Designing a small helical binder for tetratricopeptide repeat protein 1

A binder for this site has to solve two problems at once. The target offers a long stretch of greasy helix surface, which rewards close burial of hydrophobic side chains. Charged residues line the edges of that stretch, both acidic and basic, so a side chain that strays near them can be helped or hurt by its own charge. The target is tetratricopeptide repeat protein 1, and the binder is a 78-residue miniprotein. Every structure and every verdict on binding below was computed; none was measured at the bench.

Target sequence: MLSTSYTQALQICPACFRKERSILFSNRGAARLKQDKMDSAIADCSKAIVLNPDYIRAILRRAELYEKTEKLDEALADYKSVLERDPSVPQVREACMRLPRQIEERNERLKEEMLGKLKDLGNLVLRPFGLSTANFQVNKDSTSGSYSINFVQNPNNNNR
Starting binder sequence: EEKEKAAESMKEFMEFARIFLQILIKMGSGNEKYREEVMELIKEFYEEFDELEKSAARMEALAEEEEDDDDDDDDDDD

Predicted structure:
Amino acid sequence: MLSTSYTQALQICPACFRKERSILFSNRGAARLKQDKMDSAIADCSKAIVLNPDYIRAILRRAELYEKTEKLDEALADYKSVLERDPSVPQVREACMRLPRQIEERNERLKEEMLGKLKDLGNLVLRPFGLSTANFQVNKDSTSGSYSINFVQNPNNNNR
Amino acid sequence: EEKEKAAESMKEFMEFARIFLQILIKMGSGNEKYREEVMELIKEFYEEFDELEKSAARMEALAEEEEDDDDDDDDDDD
């Protein structure tokens, strides 16, 4: 496997050969991507970038790996880093325009999931007090996007 | 300014969610029934909270850098 060959080369390459080592790490990262070993590929690209911070190809590969693993904030940061070094890369400019909205959409989904977990937790821990998630009404203001939770003493039960 | 209002709204959500979780944890303390399910929900909540908090911090930092660069660039020549 190519990743094994790069690992063997790294074991014998002197530590003071920073640019050569950065290339070996980046190439091992590419091989690991083909093996679907995303976390290992990201780690290799990160090591290449530490050894050579201006290694555009390694930064770009890490950005693509971050995007494939749904780490959109990290991907955007790496794409912006490439854009600063080479503004002529059209795929990077496109990603920098697109990703902020994808991050907003992901963050809205995270908010909804977190509220759902709060409701589920409430069902488990509030019952000894005679309460449930029905005692909490979650509202999202569609205009401002703000969340609020209101406590209701007797939801759905009594018409007092 | 739109970005500042979005960042403020995010900070308000994060504070609200943290406080509410802390209240629920305290109310559930000492109750061993459903302990494993409770701990899993808390773990999953904090994983999502951490991701959201890091995202908000990175986006705020990026917005501040862009705002400062625009204000200080070569447009001060008279």

In the modelled complex, two binder helices lay against the target. Helix 1 of the binder supplied F13, F16, F20, L21, L24 and M27, which ran along target residues such as M114, L115, L118, L121, L126 and I149. Helix 2 supplied V38, L41, F45, L52, M59 and L62 to the greasy surface, along with polar residues at its margins: E48 and E51 near target K117 and R106, S55 near target D73, R106 and N107, and E66 near target K80. Each variant below was built on the working design, meaning the best version so far, and was compared with it.

Consider E44Y, a mutation in helix 2 of the binder. Relative to the working design, the predicted affinity was lowered, and by a large margin. E44 had rested against target K117, and the model found no dependable placement for Y44. A likely reason is charge: glutamate is negative and suits the positive K117, whereas tyrosine is neutral and much bulkier. The working design kept E44.

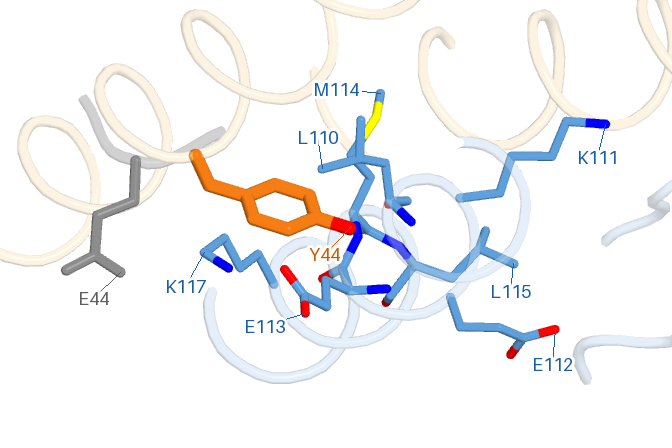
Close-up of E44Y, with the old side chain in gray, the new one in orange and target residues including K111, M114 and K117 in blue. Dashes in these pictures mark polar contacts in a single prediction; the text goes by what most predictions agree on, which may be fewer bonds.

E12D, F13Y, E44Q and F49Y, when placed together in the working design, were predicted to shift binding unfavorably, again by a large margin. F13 had been buried among target K111, M114, L115 and Y147, F49 had touched M114, E44 had touched K117, and E12 had only grazed S146. None of the four replacements held a reliable position. Adding a polar hydroxyl to F13 may have cost something in that greasy setting, but the four mutations came together and the blame cannot be divided. All were dropped.

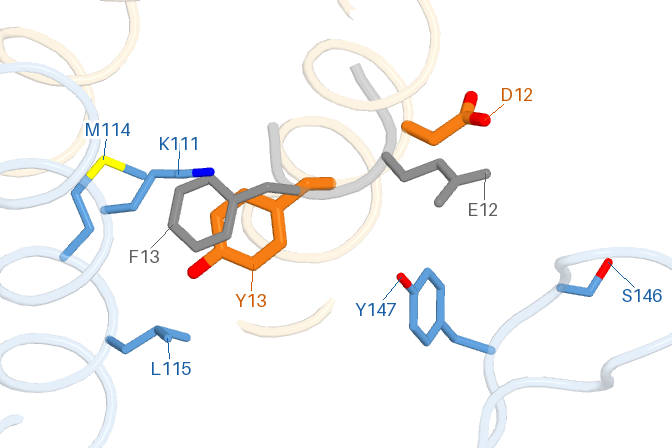
Close-up of F13Y and E12D, with target residues K111, M114, L115, S146 and Y147.

Incorporating S55A was predicted to reduce affinity, and the drop was large. S55, in helix 2 of the binder, had hydrogen-bonded to target D73, R106 and N107. Alanine is nearly the same size but has no hydroxyl, so it cannot make those bonds through its side chain, which probably explains the loss. No trustworthy pose emerged for A55, and the serine stayed.

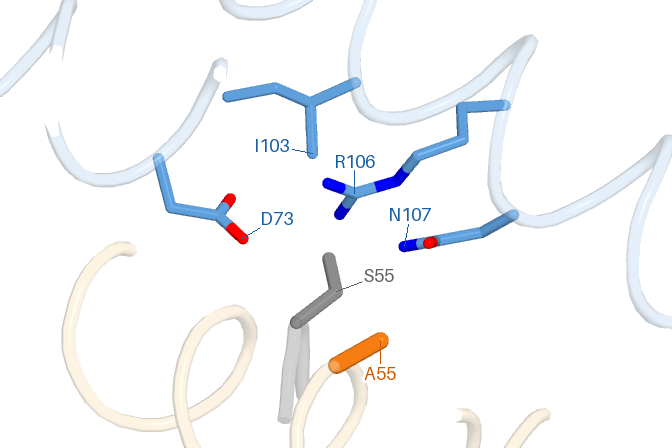
Close-up of S55A, with target residues D73, I103, R106 and N107.

Consider E48L, also in helix 2 of the binder. Relative to the working design, the predicted affinity was raised, by a clear step. E48 had formed a salt bridge with target K117 but also sat close to E113, which carries the same negative charge. L48 gave up the salt bridge and lay against E113, M114 and K117. Relief from the repulsion at E113, with a greasy side chain now beside M114, plausibly outweighed the lost bridge. Nearby, L52 gained contact with K111, while V38 and L41 each lost one. L48 was carried forward.

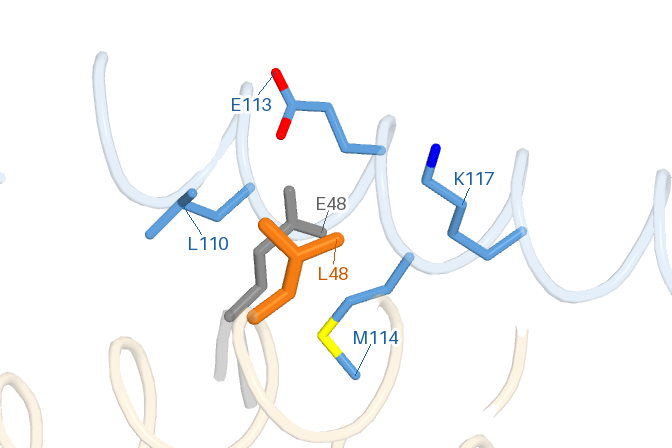
Close-up of E48L, with target residues L110, E113, M114 and K117.

K5R, when placed in the working design, was predicted to leave binding about where it was. Residue 5 lies in helix 1 of the binder and had no steady contact with the target, either as lysine or as arginine. Both side chains are positively charged, so little was likely to change. The working design kept K5.

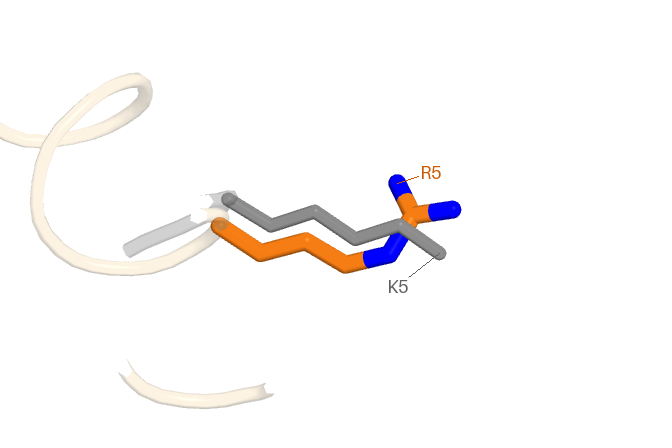
Close-up of K5R, where no target residue lies close enough to be drawn.

Incorporating K33D was not predicted to alter affinity noticeably. This mutation reversed a charge, from positive to negative, in the loop between the binder's helices. Neither K33 nor D33 had a steady partner on the target, which probably explains why even so marked a chemical change went unnoticed. K33 was retained.

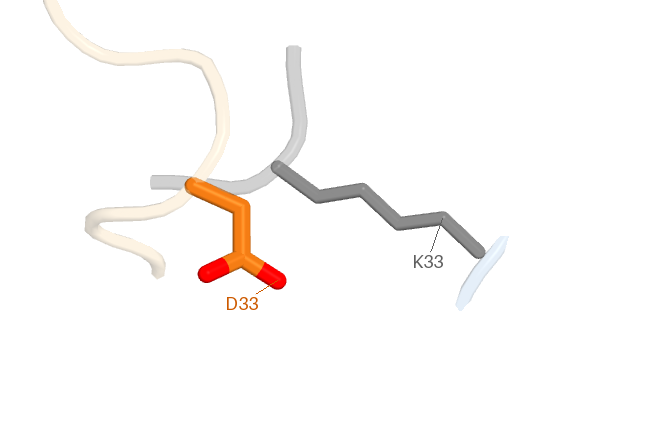
Close-up of K33D, in a part of the binder with no target residue close enough to be drawn.

Consider L24F, F49Y, K54H and M59L, made together. Relative to the working design, the predicted affinity was raised, a clear gain. F24 kept L24's contacts with target L118, L121 and G122 and added V125 and L126, as might be expected of a larger greasy side chain. Y49 still lay on M114. H54 hydrogen-bonded to E74, where K54 had made no steady contact. L59, by contrast, lost M59's contacts with L76 and I103 and only brushed N107. The gain belongs to the set, and no single mutation can claim it. All four were carried forward.

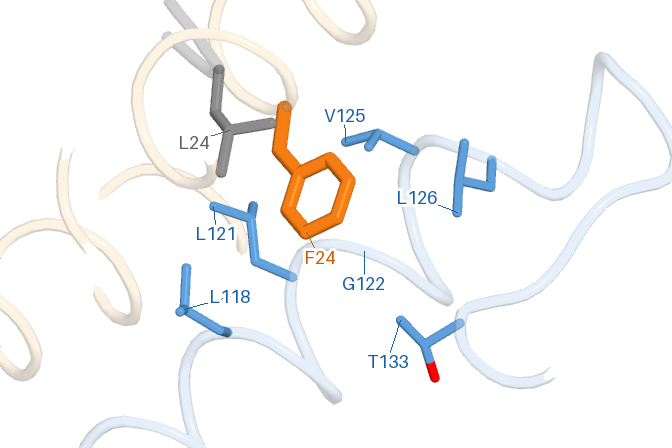
Close-up of L24F, with target residues L118, L121, G122, V125, L126 and T133.

R58Y, when placed in the working design, was predicted to shift binding unfavorably, and strongly so. R58, in helix 2 of the binder, had lain against target D73 and E74, two acidic residues. Tyrosine carries no positive charge to offer them, but the contacts alone do not show whether that caused the drop, since Y58 had no dependable pose. R58 stayed.

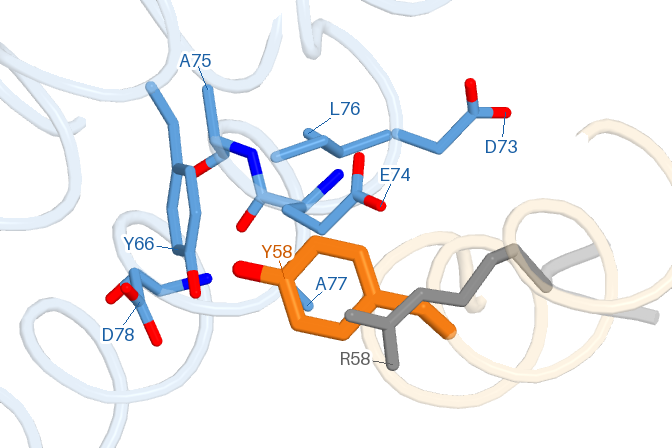
Close-up of R58Y, with target residues including D73, E74, L76 and A77.

Incorporating E12D, F24E, F45R and L62I together was predicted to reduce affinity by a large margin. F24 had been buried among target L118, L121, G122, V125 and L126, and F45 had covered M114 and L118. F24E and F45R put charges where the surface is greasy, a probable source of trouble, though this variant cannot say how much each contributed. L62 had touched L76, and E12 had barely reached G145 and Y147. The model placed none of the new side chains with confidence, and all four mutations were discarded.

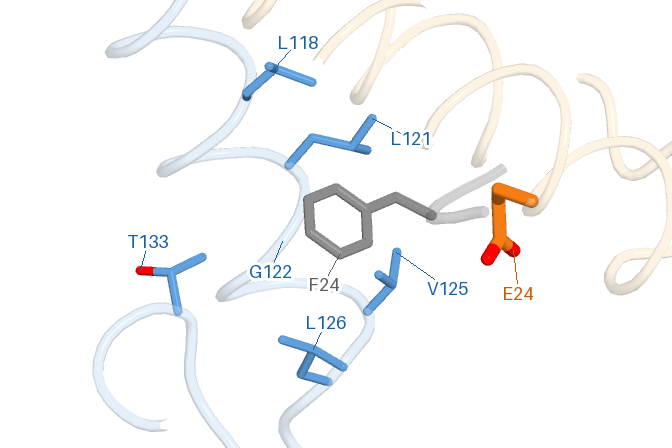
Close-up of F24E, with target residues L118, L121, G122, V125, L126 and T133.

Consider L62I on its own. Relative to the working design, the predicted affinity was neither raised nor lowered to any real extent. L62, late in helix 2 of the binder, had touched target L76; I62 touched L76 and K80, while F45 lost its contact with L118. Leucine and isoleucine are equally greasy and equal in size, which fits the small effect. It also makes L62I an unlikely culprit in the previous variant. The working design kept L62.

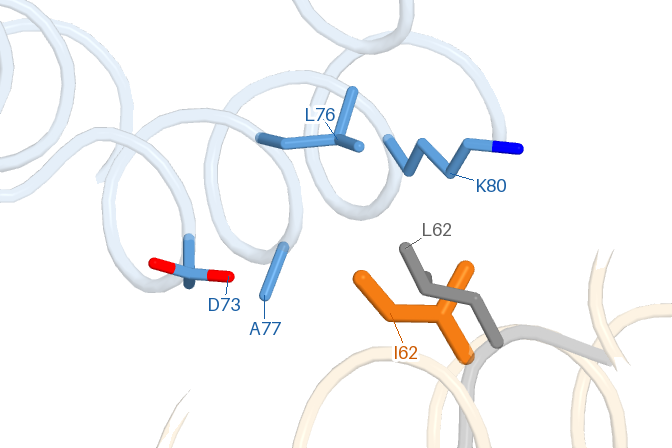
Close-up of L62I, with target residues D73, L76, A77 and K80.

L48A, when placed in the working design, was predicted to leave binding much as it was. L48 had covered target E113 and M114; the smaller A48 sat against L110 and M114, and F45 again lost contact with L118. Both side chains are uncharged, so both avoid repulsion from E113. That suggests the absence of a negative charge matters more here than bulk. L48 remained.

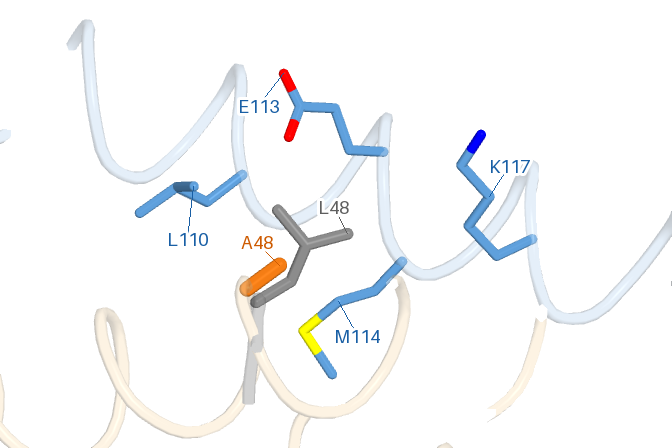
Close-up of L48A, with target residues L110, E113, M114 and K117.

Incorporating F45K was predicted to reduce affinity, and the fall was large. F45 had nestled against target M114 and L118 from helix 2 of the binder. Lysine brings a positive charge to this greasy patch and loses the aromatic ring, a likely reason for the penalty. K45 could not be placed reliably, and F45 was kept.

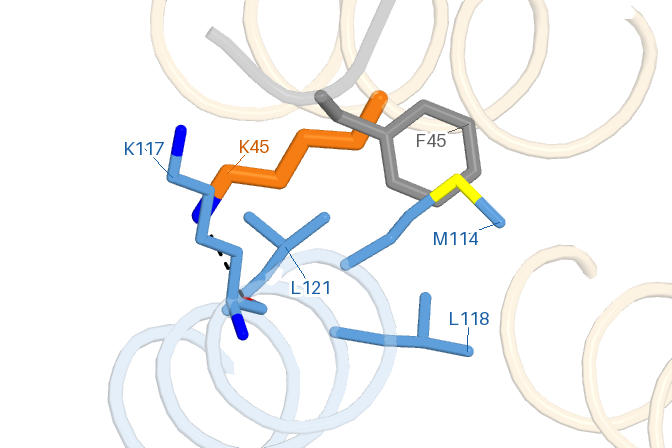
Close-up of F45K, with target residues M114, K117, L118 and L121.

Consider F16P, E37Y, E44R and L48I, made together. Relative to the working design, the predicted affinity was lowered by a large margin. F16 had touched target V138 and Y147, E37 had grazed L124, L48 had covered E113 and M114, and E44 had held a salt bridge with K117. Proline tends to disrupt helices, and R44 would set a positive charge against the positive K117, so either could have done harm; the combination does not separate them. No replacement had a dependable pose, and none was kept.

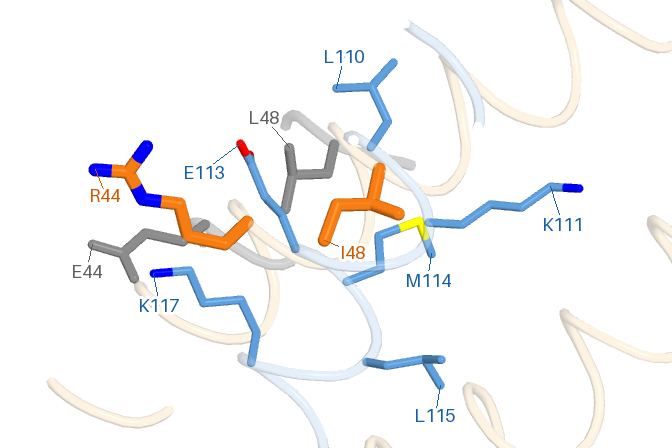
Close-up of L48I and E44R, with target residues including K111, E113, M114 and K117.

M27F, when placed in the working design, was predicted to leave binding essentially unchanged. M27, near the end of helix 1 of the binder, had rested on target L126 and F129. F27 kept both and added V125, and V38 picked up L124. Both side chains are large and greasy, so the swap probably offered little that was new. The extra contacts brought no predicted gain, and M27 stayed.

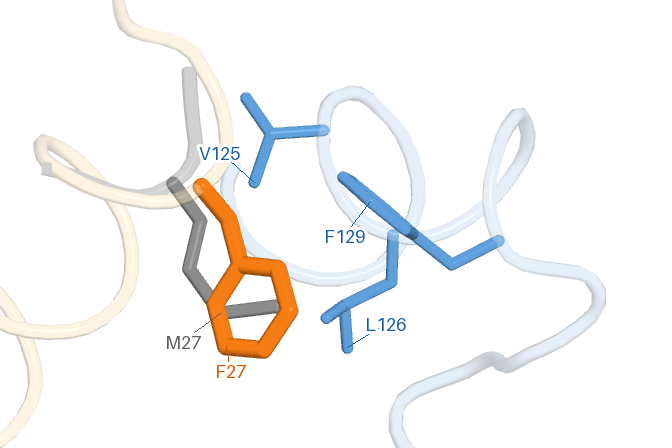
Close-up of M27F, with target residues V125, L126 and F129.

Incorporating L21Y was predicted to reduce affinity by a large margin. L21, in helix 1 of the binder, had sat firmly on target L118. Y21 made only fleeting contact with L118 and L121, and other contacts went too: F24 with L126, L41 with K117 and R58 with E74. Tyrosine is bulkier and more polar than leucine, and probably fits this greasy spot poorly. L21 was retained.

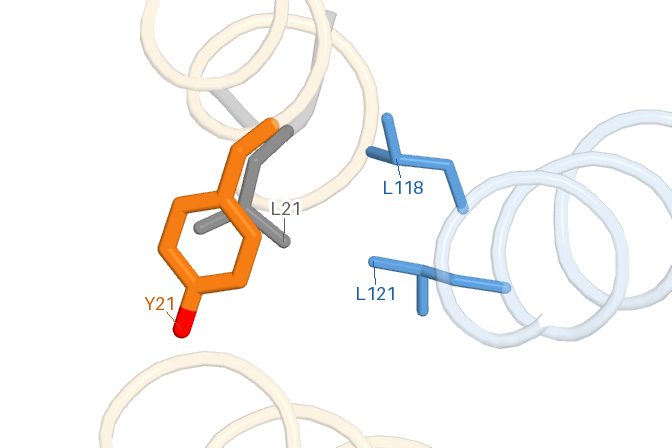
Close-up of L21Y, with target residues L118 and L121.

Consider R58I, in helix 2 of the binder. Relative to the working design, the predicted affinity was raised, a clear improvement. I58 touched the same two target residues as R58, D73 and E74, and L52 lost its contact with M114. Isoleucine has no charge to pair with those acids, so the contacts do not explain the gain. I58 was carried forward.

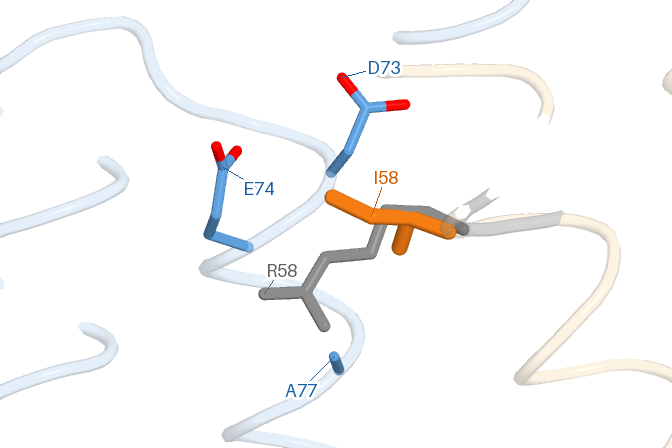
Close-up of R58I, with target residues D73, E74 and A77.

F24H, E44Q, Y49M and I58W, when placed together in the working design, were predicted to shift binding unfavorably, and by a large margin. F24 had reached target L118, L121, G122, V125, L126 and F136, while E44 had held its salt bridge with K117. Histidine is more polar than phenylalanine, and glutamine cannot form a salt bridge, so both are suspects. Y49 had touched M114, and I58 had touched D73 and E74. No new side chain settled convincingly, the causes cannot be separated, and all four were rejected.

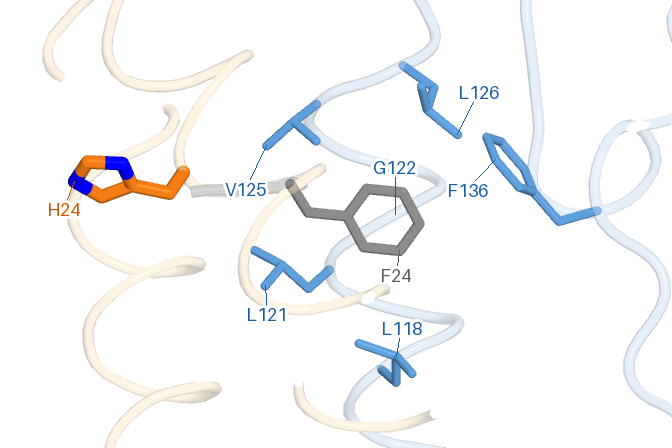
Close-up of F24H, with target residues L118, L121, G122, V125, L126 and F136.

Incorporating I58K was predicted to reduce affinity, again by a large margin. I58 had lain against target D73 and E74. Lysine's positive charge might have been expected to suit two acidic neighbors, yet K58 found no reliable position, and the known contacts do not account for the drop. I58 stayed.

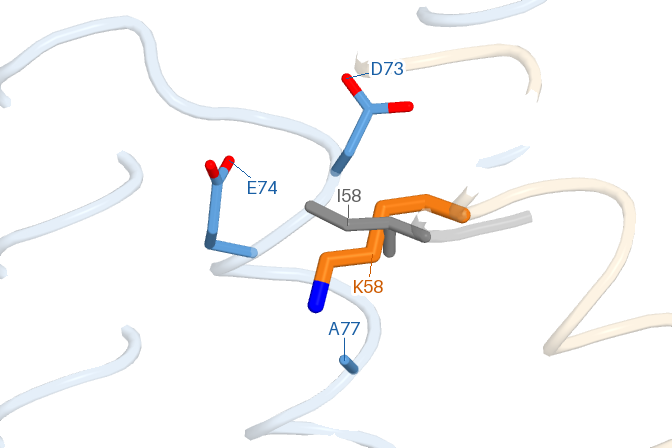
Close-up of I58K, with target residues D73, E74 and A77.

Consider K3R, near the start of helix 1 of the binder. Relative to the working design, the predicted affinity was neither raised nor lowered appreciably. K3 had sat close to target K80, which has the same positive charge, and R3 did the same; L62 lost its contact with K80. Swapping one positive residue for another left the repulsion in place, which probably explains the flat result. K3 was kept.

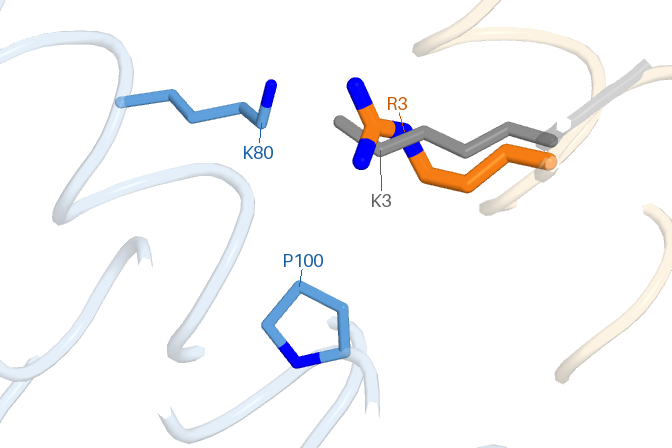
Close-up of K3R, with target residues K80 and P100.

The best design overall was therefore the one that carried L24F, E48L, F49Y, K54H, R58I and M59L. It was predicted to bind far better than the starting design, with a confidently modelled interface.

Final binder sequence: EEKEKAAESMKEFMEFARIFLQIFIKMGSGNEKYREEVMELIKEFYELYDELEHSAAILEALAEEEEDDDDDDDDDDD

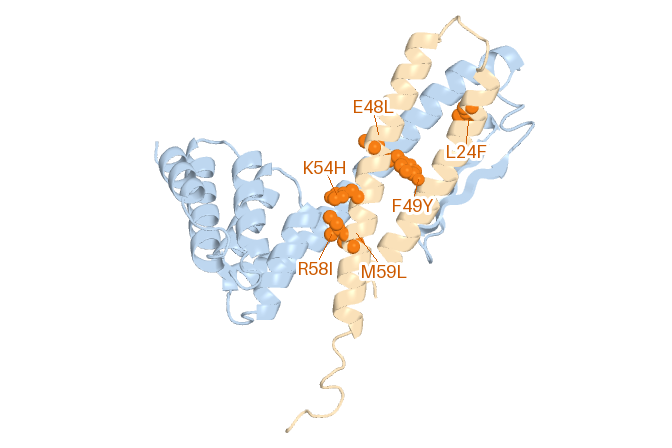
The whole final complex, with the target in pale blue, the binder in pale orange and the side chains that differ from the start as orange spheres.

What this target wants, as far as the predictions go, is a greasy core with carefully chosen polar residues around it. On the binder, L21 and F45 carry much of that core against target M114, L118 and L121. Tyrosine at 21 and lysine at 45 were each heavily penalized on their own. Position 24 appears to favor phenylalanine, which reaches from L118 to F136, but its gain and its losses as glutamate or histidine all came in combinations. Positions 27 and 62 need a greasy side chain without being fussy: phenylalanine served as well as methionine at 27, and isoleucine as well as leucine at 62.

The polar positions are more particular. S55 should keep its hydroxyl for target D73, R106 and N107. Position 44 favors glutamate beside K117; tyrosine alone was costly there, while glutamine and arginine were tried only alongside other changes. Position 48, near E113, favors an uncharged side chain, with leucine and alanine about equal. Position 58 favors isoleucine over arginine, while tyrosine and lysine did badly, for reasons the contacts leave open. Position 49 remains unsettled, because tyrosine appeared in both a losing set and a winning one.

The predictions therefore favor keeping charges out of the greasy center, avoiding a negative charge beside E113, and not assuming that a positive charge near D73 and E74 will help. Effort spent on residues that never touch the target, such as 5 and 33, is likely to change little.